Researcher: The binder covers a patch of strands and loops on a DUF6265 domain-containing protein from Brevundimonas, a surface that mixes nonpolar and charged side chains. The design is a helical minibinder of 81 residues.

Target: MIAMIAAVLLASPSPGPQSAVDLRWMEGVWRACHPGRETVETWTHASEGLLFGHSTTRRGGRLTEWEQLRIIARGGVTLYQAMPNGRDAVDFMLVDQNPQGAVFENRENDWPNVIVYEREGDVMTATIRGLEGENEPVMTWAFEPGDQTSCD

Starting binder: QEERDAYEEDRRAFLLFLRRQLERDPDFDPADPDGPAARFRRYFGSDEIYEEVFARRGFPFAAAGMSREEQLEAIAELLRQ

How do they meet?

Modeller: All structures and binding changes here are computed predictions, not laboratory measurements. Binder helices 1 and 2 lie across the target's W111, I128 and M139, with R37, R59, D110, E134 and E136 nearby. Each trial is compared with the reference, the best design so far.

Researcher: What does D10S/E48F do to the binder?

Modeller: It is predicted to bind more weakly. D10 in helix 1 forms salt bridges with the target's R37 and R59, while E48 in helix 3 has no steady partner. The variant cannot be placed reliably. Losing the charge is a plausible cause, but the mutations are not separated.

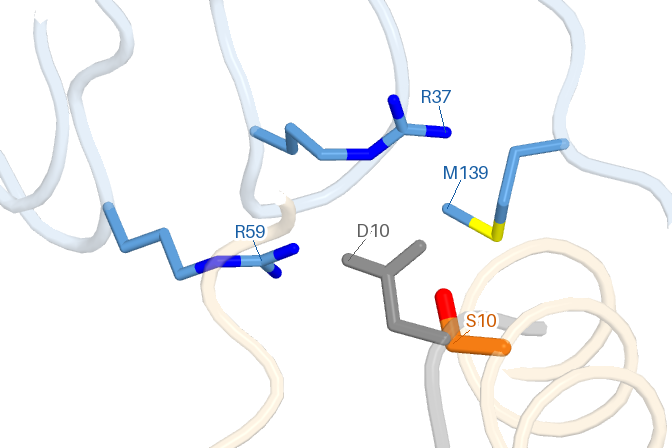
D10S near target R37, R59 and M139, with the old side chain gray, the new one orange and target residues blue. Dashes in these pictures mark polar contacts in a single prediction; the text counts only contacts that most of the models share.

Researcher: And F40M, in helix 2?

Modeller: That scores above the start and becomes the reference. Phenylalanine rests against target W111, whereas methionine reaches both W111 and M139, perhaps because a flexible chain fits this nonpolar patch better. The binder shifts, with R20 gaining a salt bridge to target D110 as R39 loses its own.

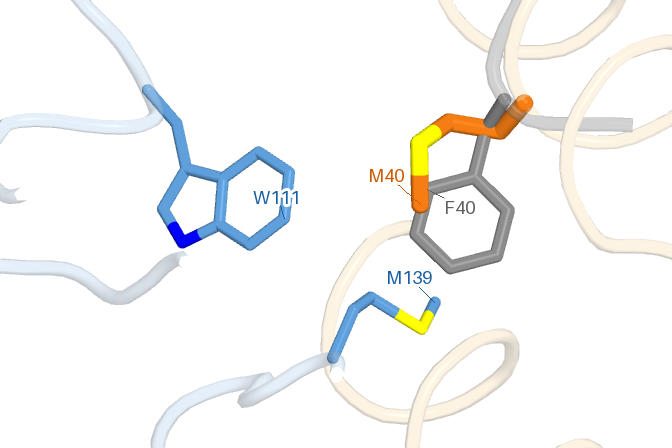
F40M with target W111 and M139, the old binder overlaid on the new pose.

Researcher: How about S46V?

Modeller: The mutation is computed to be unfavorable. This loop serine only grazes target R59, and with valine the binding position is uncertain. So slight a contact does not explain the result.

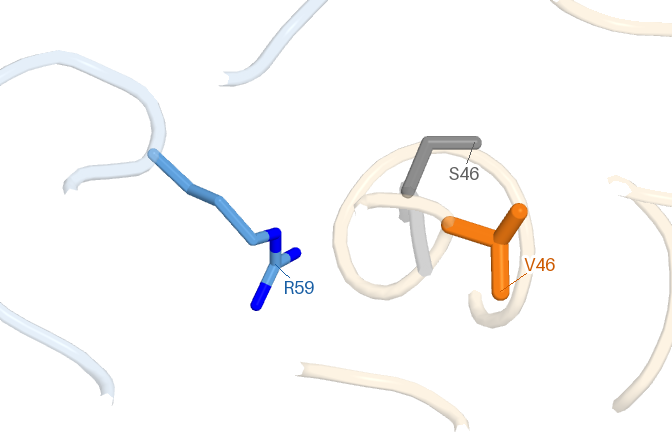
S46V near target R59, the variant overlaid on the earlier pose.

Researcher: What happens with R24K?

Modeller: It scores below the reference. R24 in helix 1 now forms a salt bridge with target D110, and the lysine variant finds no dependable placement. The charge is unchanged, so arginine's reach or its broad hydrogen-bonding tip may matter.

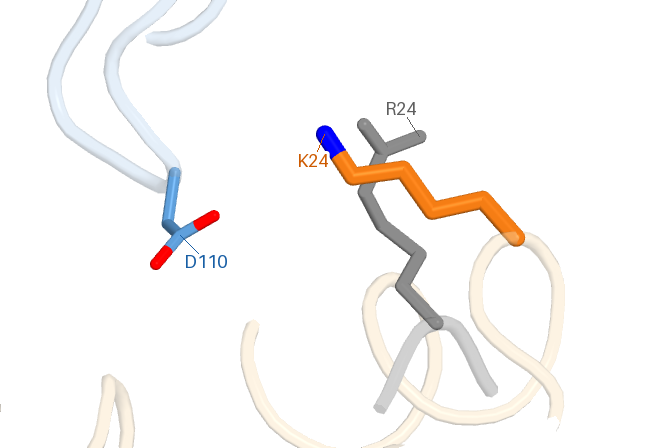
R24K beside target D110.

Researcher: And R19F/R20M, in the same helix?

Modeller: The pair is predicted to bind much more weakly. R19 hydrogen-bonds to the backbone of target N135. R20 engages both the backbone and the charge of D110 and lies against W111 and P137. No reliable complex emerges. Neither replacement can supply those polar bonds, though their separate costs are unknown.

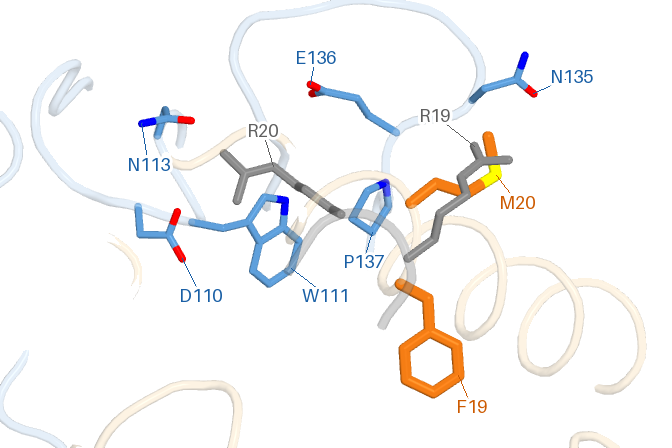
R19F/R20M near target D110, W111, N135 and P137, overlaid on the earlier pose.

Researcher: What about R20Y?

Modeller: It is computed to be unfavorable, and the pose is unresolved. Tyrosine could in principle lie against W111, but it cannot form the salt bridge with D110. The site probably needs positive charge as well as bulk.

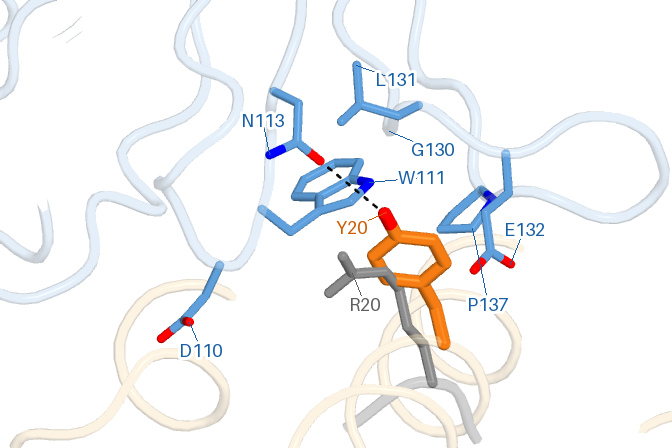
R20Y among target D110, W111, N113 and P137.

Researcher: How does Y43V fare?

Modeller: It scores about level with the reference, which stays. This helix 2 tyrosine touches target E65, E67 and W141 and hydrogen-bonds to E67, while valine keeps only E65. The ring's extra contacts apparently bring little net benefit.

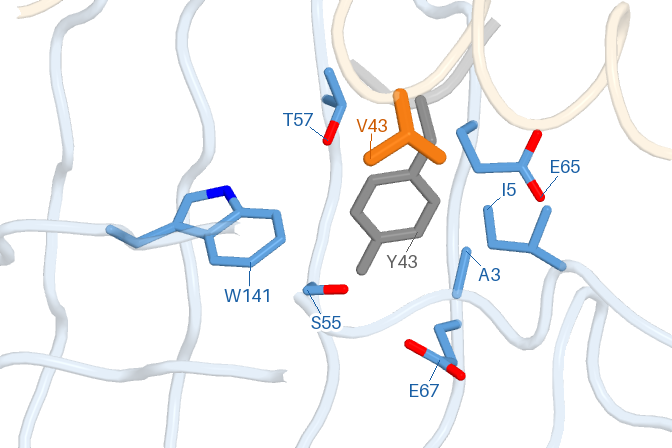
Y43V near target E65, E67 and W141.

Researcher: And A13V/S46V?

Modeller: This variant is predicted to bind more tightly, and both mutations join F40M in the reference. A13 in helix 1 sits against target M139, whereas V13 just brushes P137 and V138, and V46 has no steady partner. The binder shifts, bringing its A6 against target G36 and its E9 into a hydrogen bond with H34. Since S46V alone is unfavorable, A13V appears responsible, perhaps by reseating the helix.

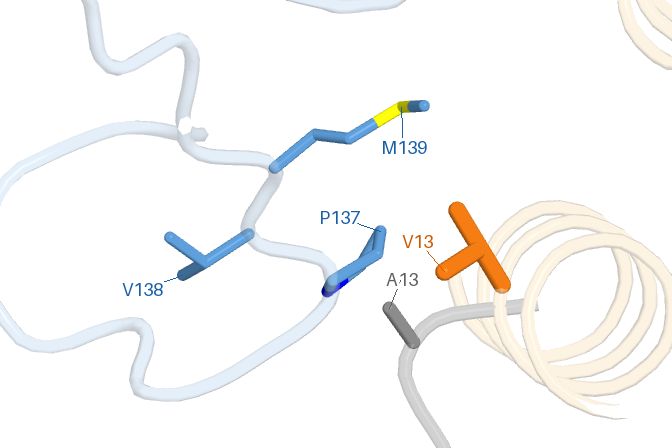
A13V near target P137, V138 and M139.

Researcher: What does R39H give?

Modeller: It scores below the new reference. R39 in helix 2 only skims target D110, while histidine contacts and hydrogen-bonds to E65. The binder moves, however, losing the A6 contact with G36 and the E9 bond to H34. A local gain may be paid for elsewhere.

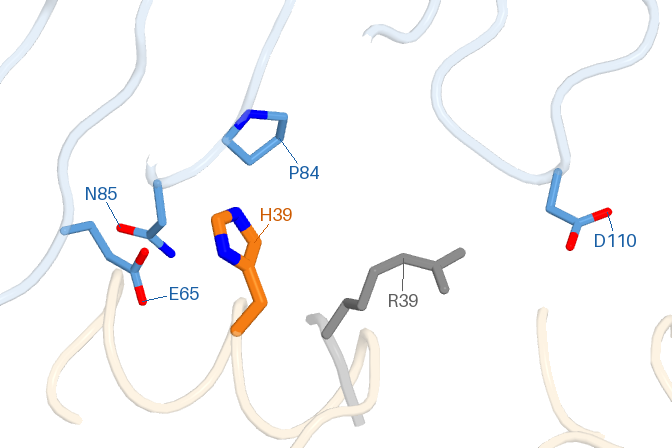
R39H near target E65, P84, N85 and D110.

Researcher: And F44M?

Modeller: That is computed to be unfavorable. Both side chains meet target M139 from helix 2, and M44 adds a backbone hydrogen bond to R37, but the contacts with G36 and H34 disappear. The rigid ring may position the binder better.

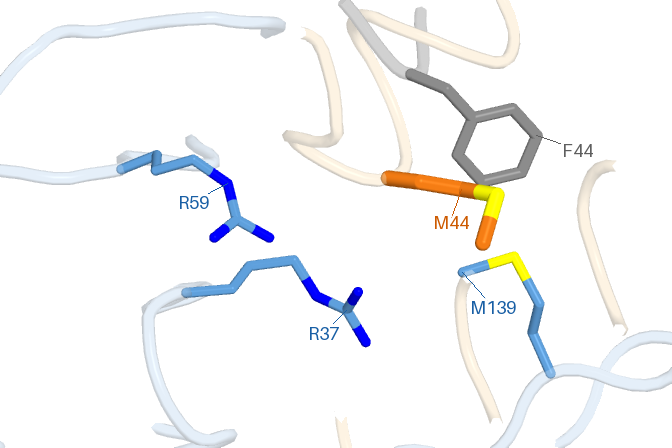
F44M with target R37, R59 and M139.

Researcher: What about E3T/E9N?

Modeller: Together they score far below the reference. E3, in the opening loop, touches target G60, and E9 in helix 1 bonds to H34. Neither shorter, neutral replacement keeps a steady contact. Reach or charge could matter, at either position.

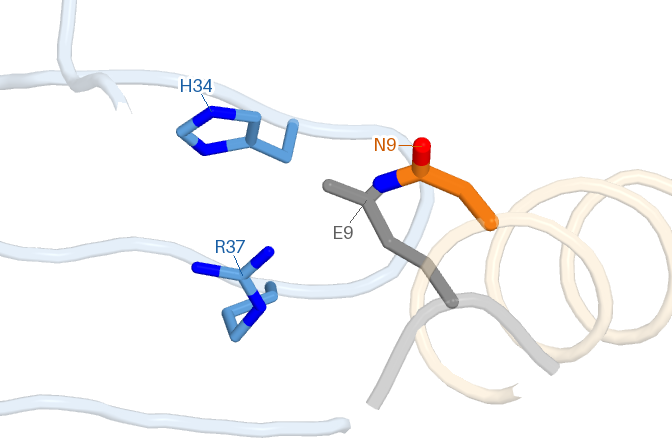
E9N near target H34 and R37.

Researcher: How does D10E turn out?

Modeller: It is predicted to bind more weakly. Glutamate keeps the salt bridges to R37 and R59 and also touches M139, but it comes close to the like charge of target E65. The pose shifts, and binder R20 loses W111 and N113. Aspartate's shorter length seems to suit the spacing.

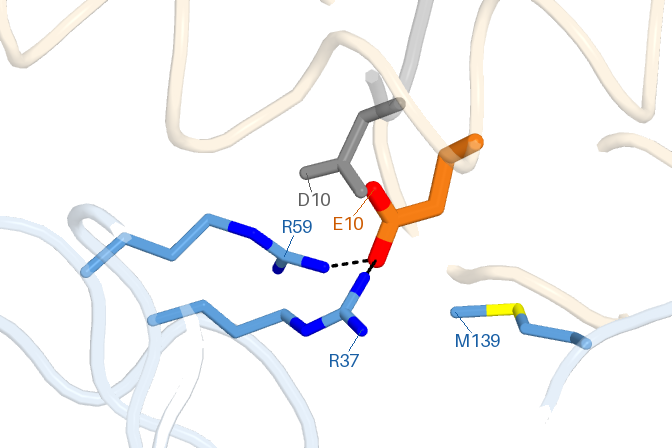
D10E with target R37, R59 and M139.

Researcher: And E2A?

Modeller: The mutation is computed to be strongly unfavorable. E2, in the opening loop, leans on target P35, which alanine hardly reaches. The binder shifts, and its R19 loses a salt bridge with target E136. These changes only partly explain so large an effect.

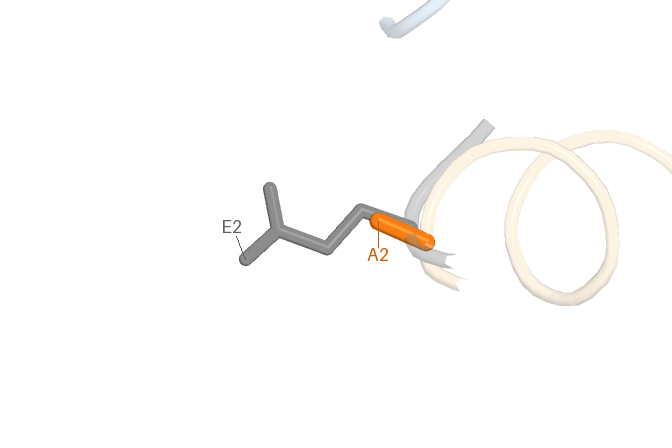
E2A, with the old binder overlaid on the new pose.

Researcher: What happens with F17L?

Modeller: It scores far below the reference. F17 in helix 1 lies against target W111, and the leucine variant has no trustworthy placement. Leucine is also hydrophobic, so the tryptophan probably calls for a broad aromatic partner.

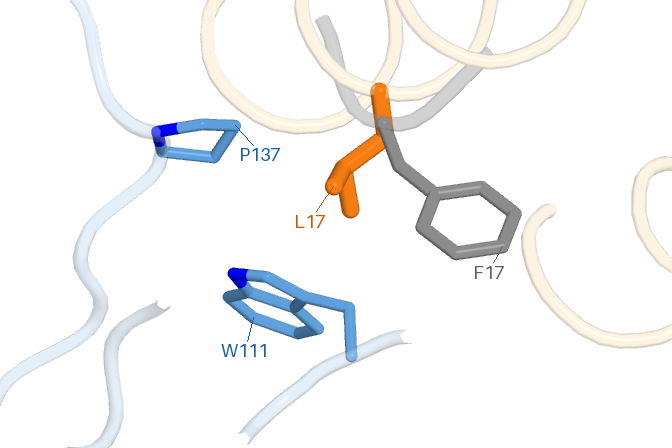
F17L beside target W111 and P137.

Researcher: And Y7F?

Modeller: It is predicted to bind more weakly. Neither ring makes a steady target contact from this helix 1 position. Binder E9 stops resting against H34, but the contacts do not show why the hydroxyl matters.

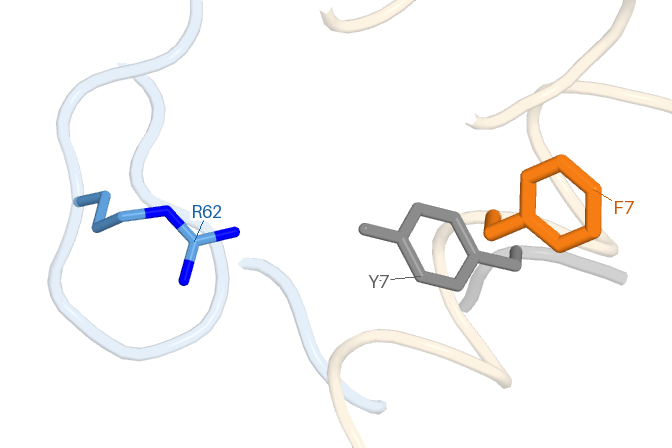
Y7F near target R62.

Researcher: How about L16D/F44W?

Modeller: The combination is computed to be very unfavorable, with no reliable pose. L16 in helix 1 lies against target E136 and P137, and F44 against M139. Aspartate could repel E136 and tryptophan could crowd M139, so either may be responsible.

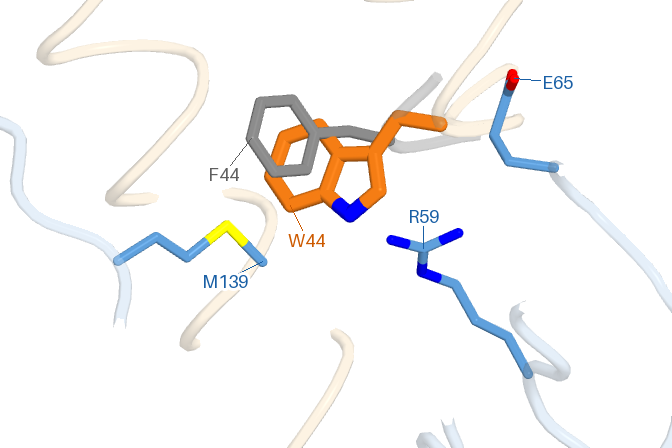
F44W near target R59, E65 and M139, overlaid on the earlier pose.

Researcher: And L16Q?

Modeller: It scores below the reference. Glutamine keeps both of leucine's neighbors and adds a hydrogen bond to E136, while binder A6 trades target G36 for P35 and binder P36 leaves D110. Nonpolar cover here seems worth more than the added bond.

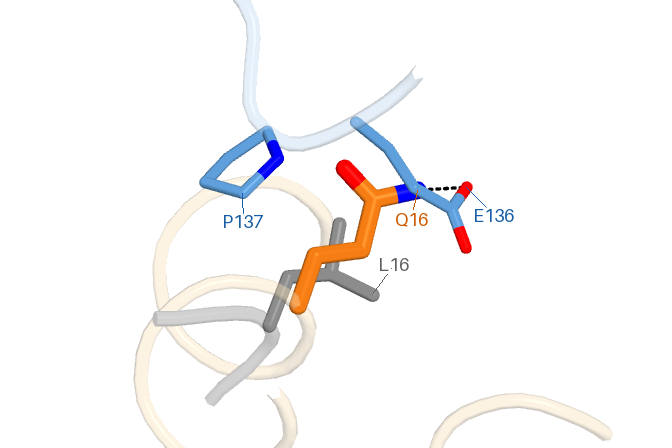
L16Q with target E136 and P137.

Researcher: What does Y43S do?

Modeller: It is predicted to bind more tightly and becomes the reference. In the preceding pose, tyrosine only grazes target E65, whereas serine sits against P84. Binder R42 and G45 gain backbone hydrogen bonds to target N85 and R59, respectively. As with valine, the ring looks dispensable, and the smaller serine may let the backbone approach.

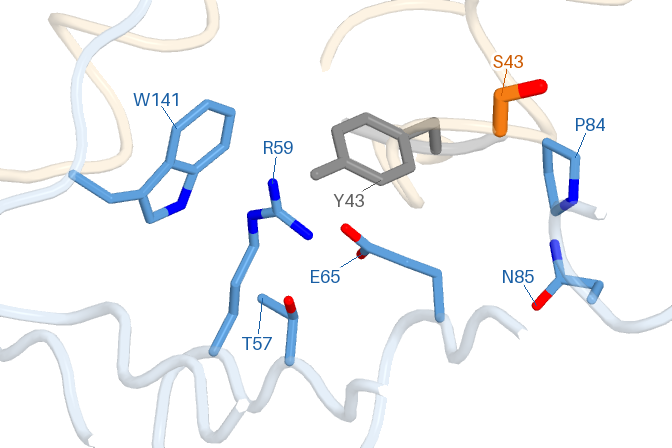
Y43S near target R59, E65, P84 and N85.

Researcher: Which design is best overall?

Modeller: The one carrying A13V/F40M/Y43S/S46V. It scores far above the start, and its interface is predicted with confidence.

Final binder: QEERDAYEEDRRVFLLFLRRQLERDPDFDPADPDGPAARMRRSFGVDEIYEEVFARRGFPFAAAGMSREEQLEAIAELLRQ

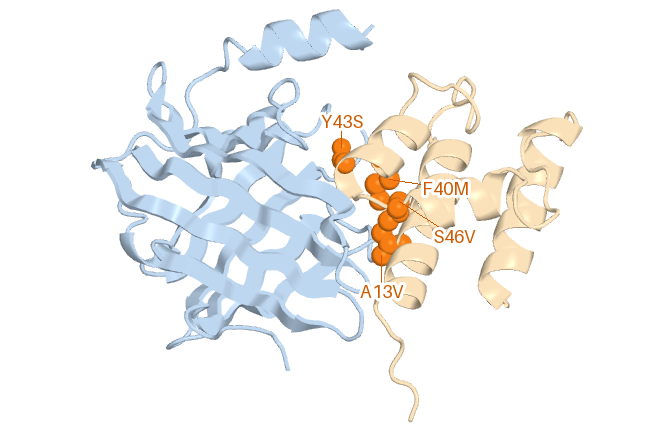
The final complex, with the target pale blue, the binder pale orange and the side chains that differ from the start as orange spheres.

Researcher: What does this target want from a binder?

Modeller: The predictions favor a nonpolar center over the target's W111, I128 and M139. The binder supplies it with phenylalanines at 17 and 44, a flexible methionine at 40 and valine at 13, while L16 covers nearby P137.

Around that center, they favor matched charges: a short aspartate at binder position 10 for target R37 and R59, and arginines at 20 and 24 for the acidic stretch around D110 and E134. They also favor a small serine at 43, and keeping the binder's E2, Y7 and R39, for less clear reasons.

The changes to avoid are losing the ring at 17 or 44, making 16 polar and removing the charge at 20. Even conservative swaps such as D10E and R24K are computed to be unfavorable, and a new hydrogen bond may not pay when contacts elsewhere are lost.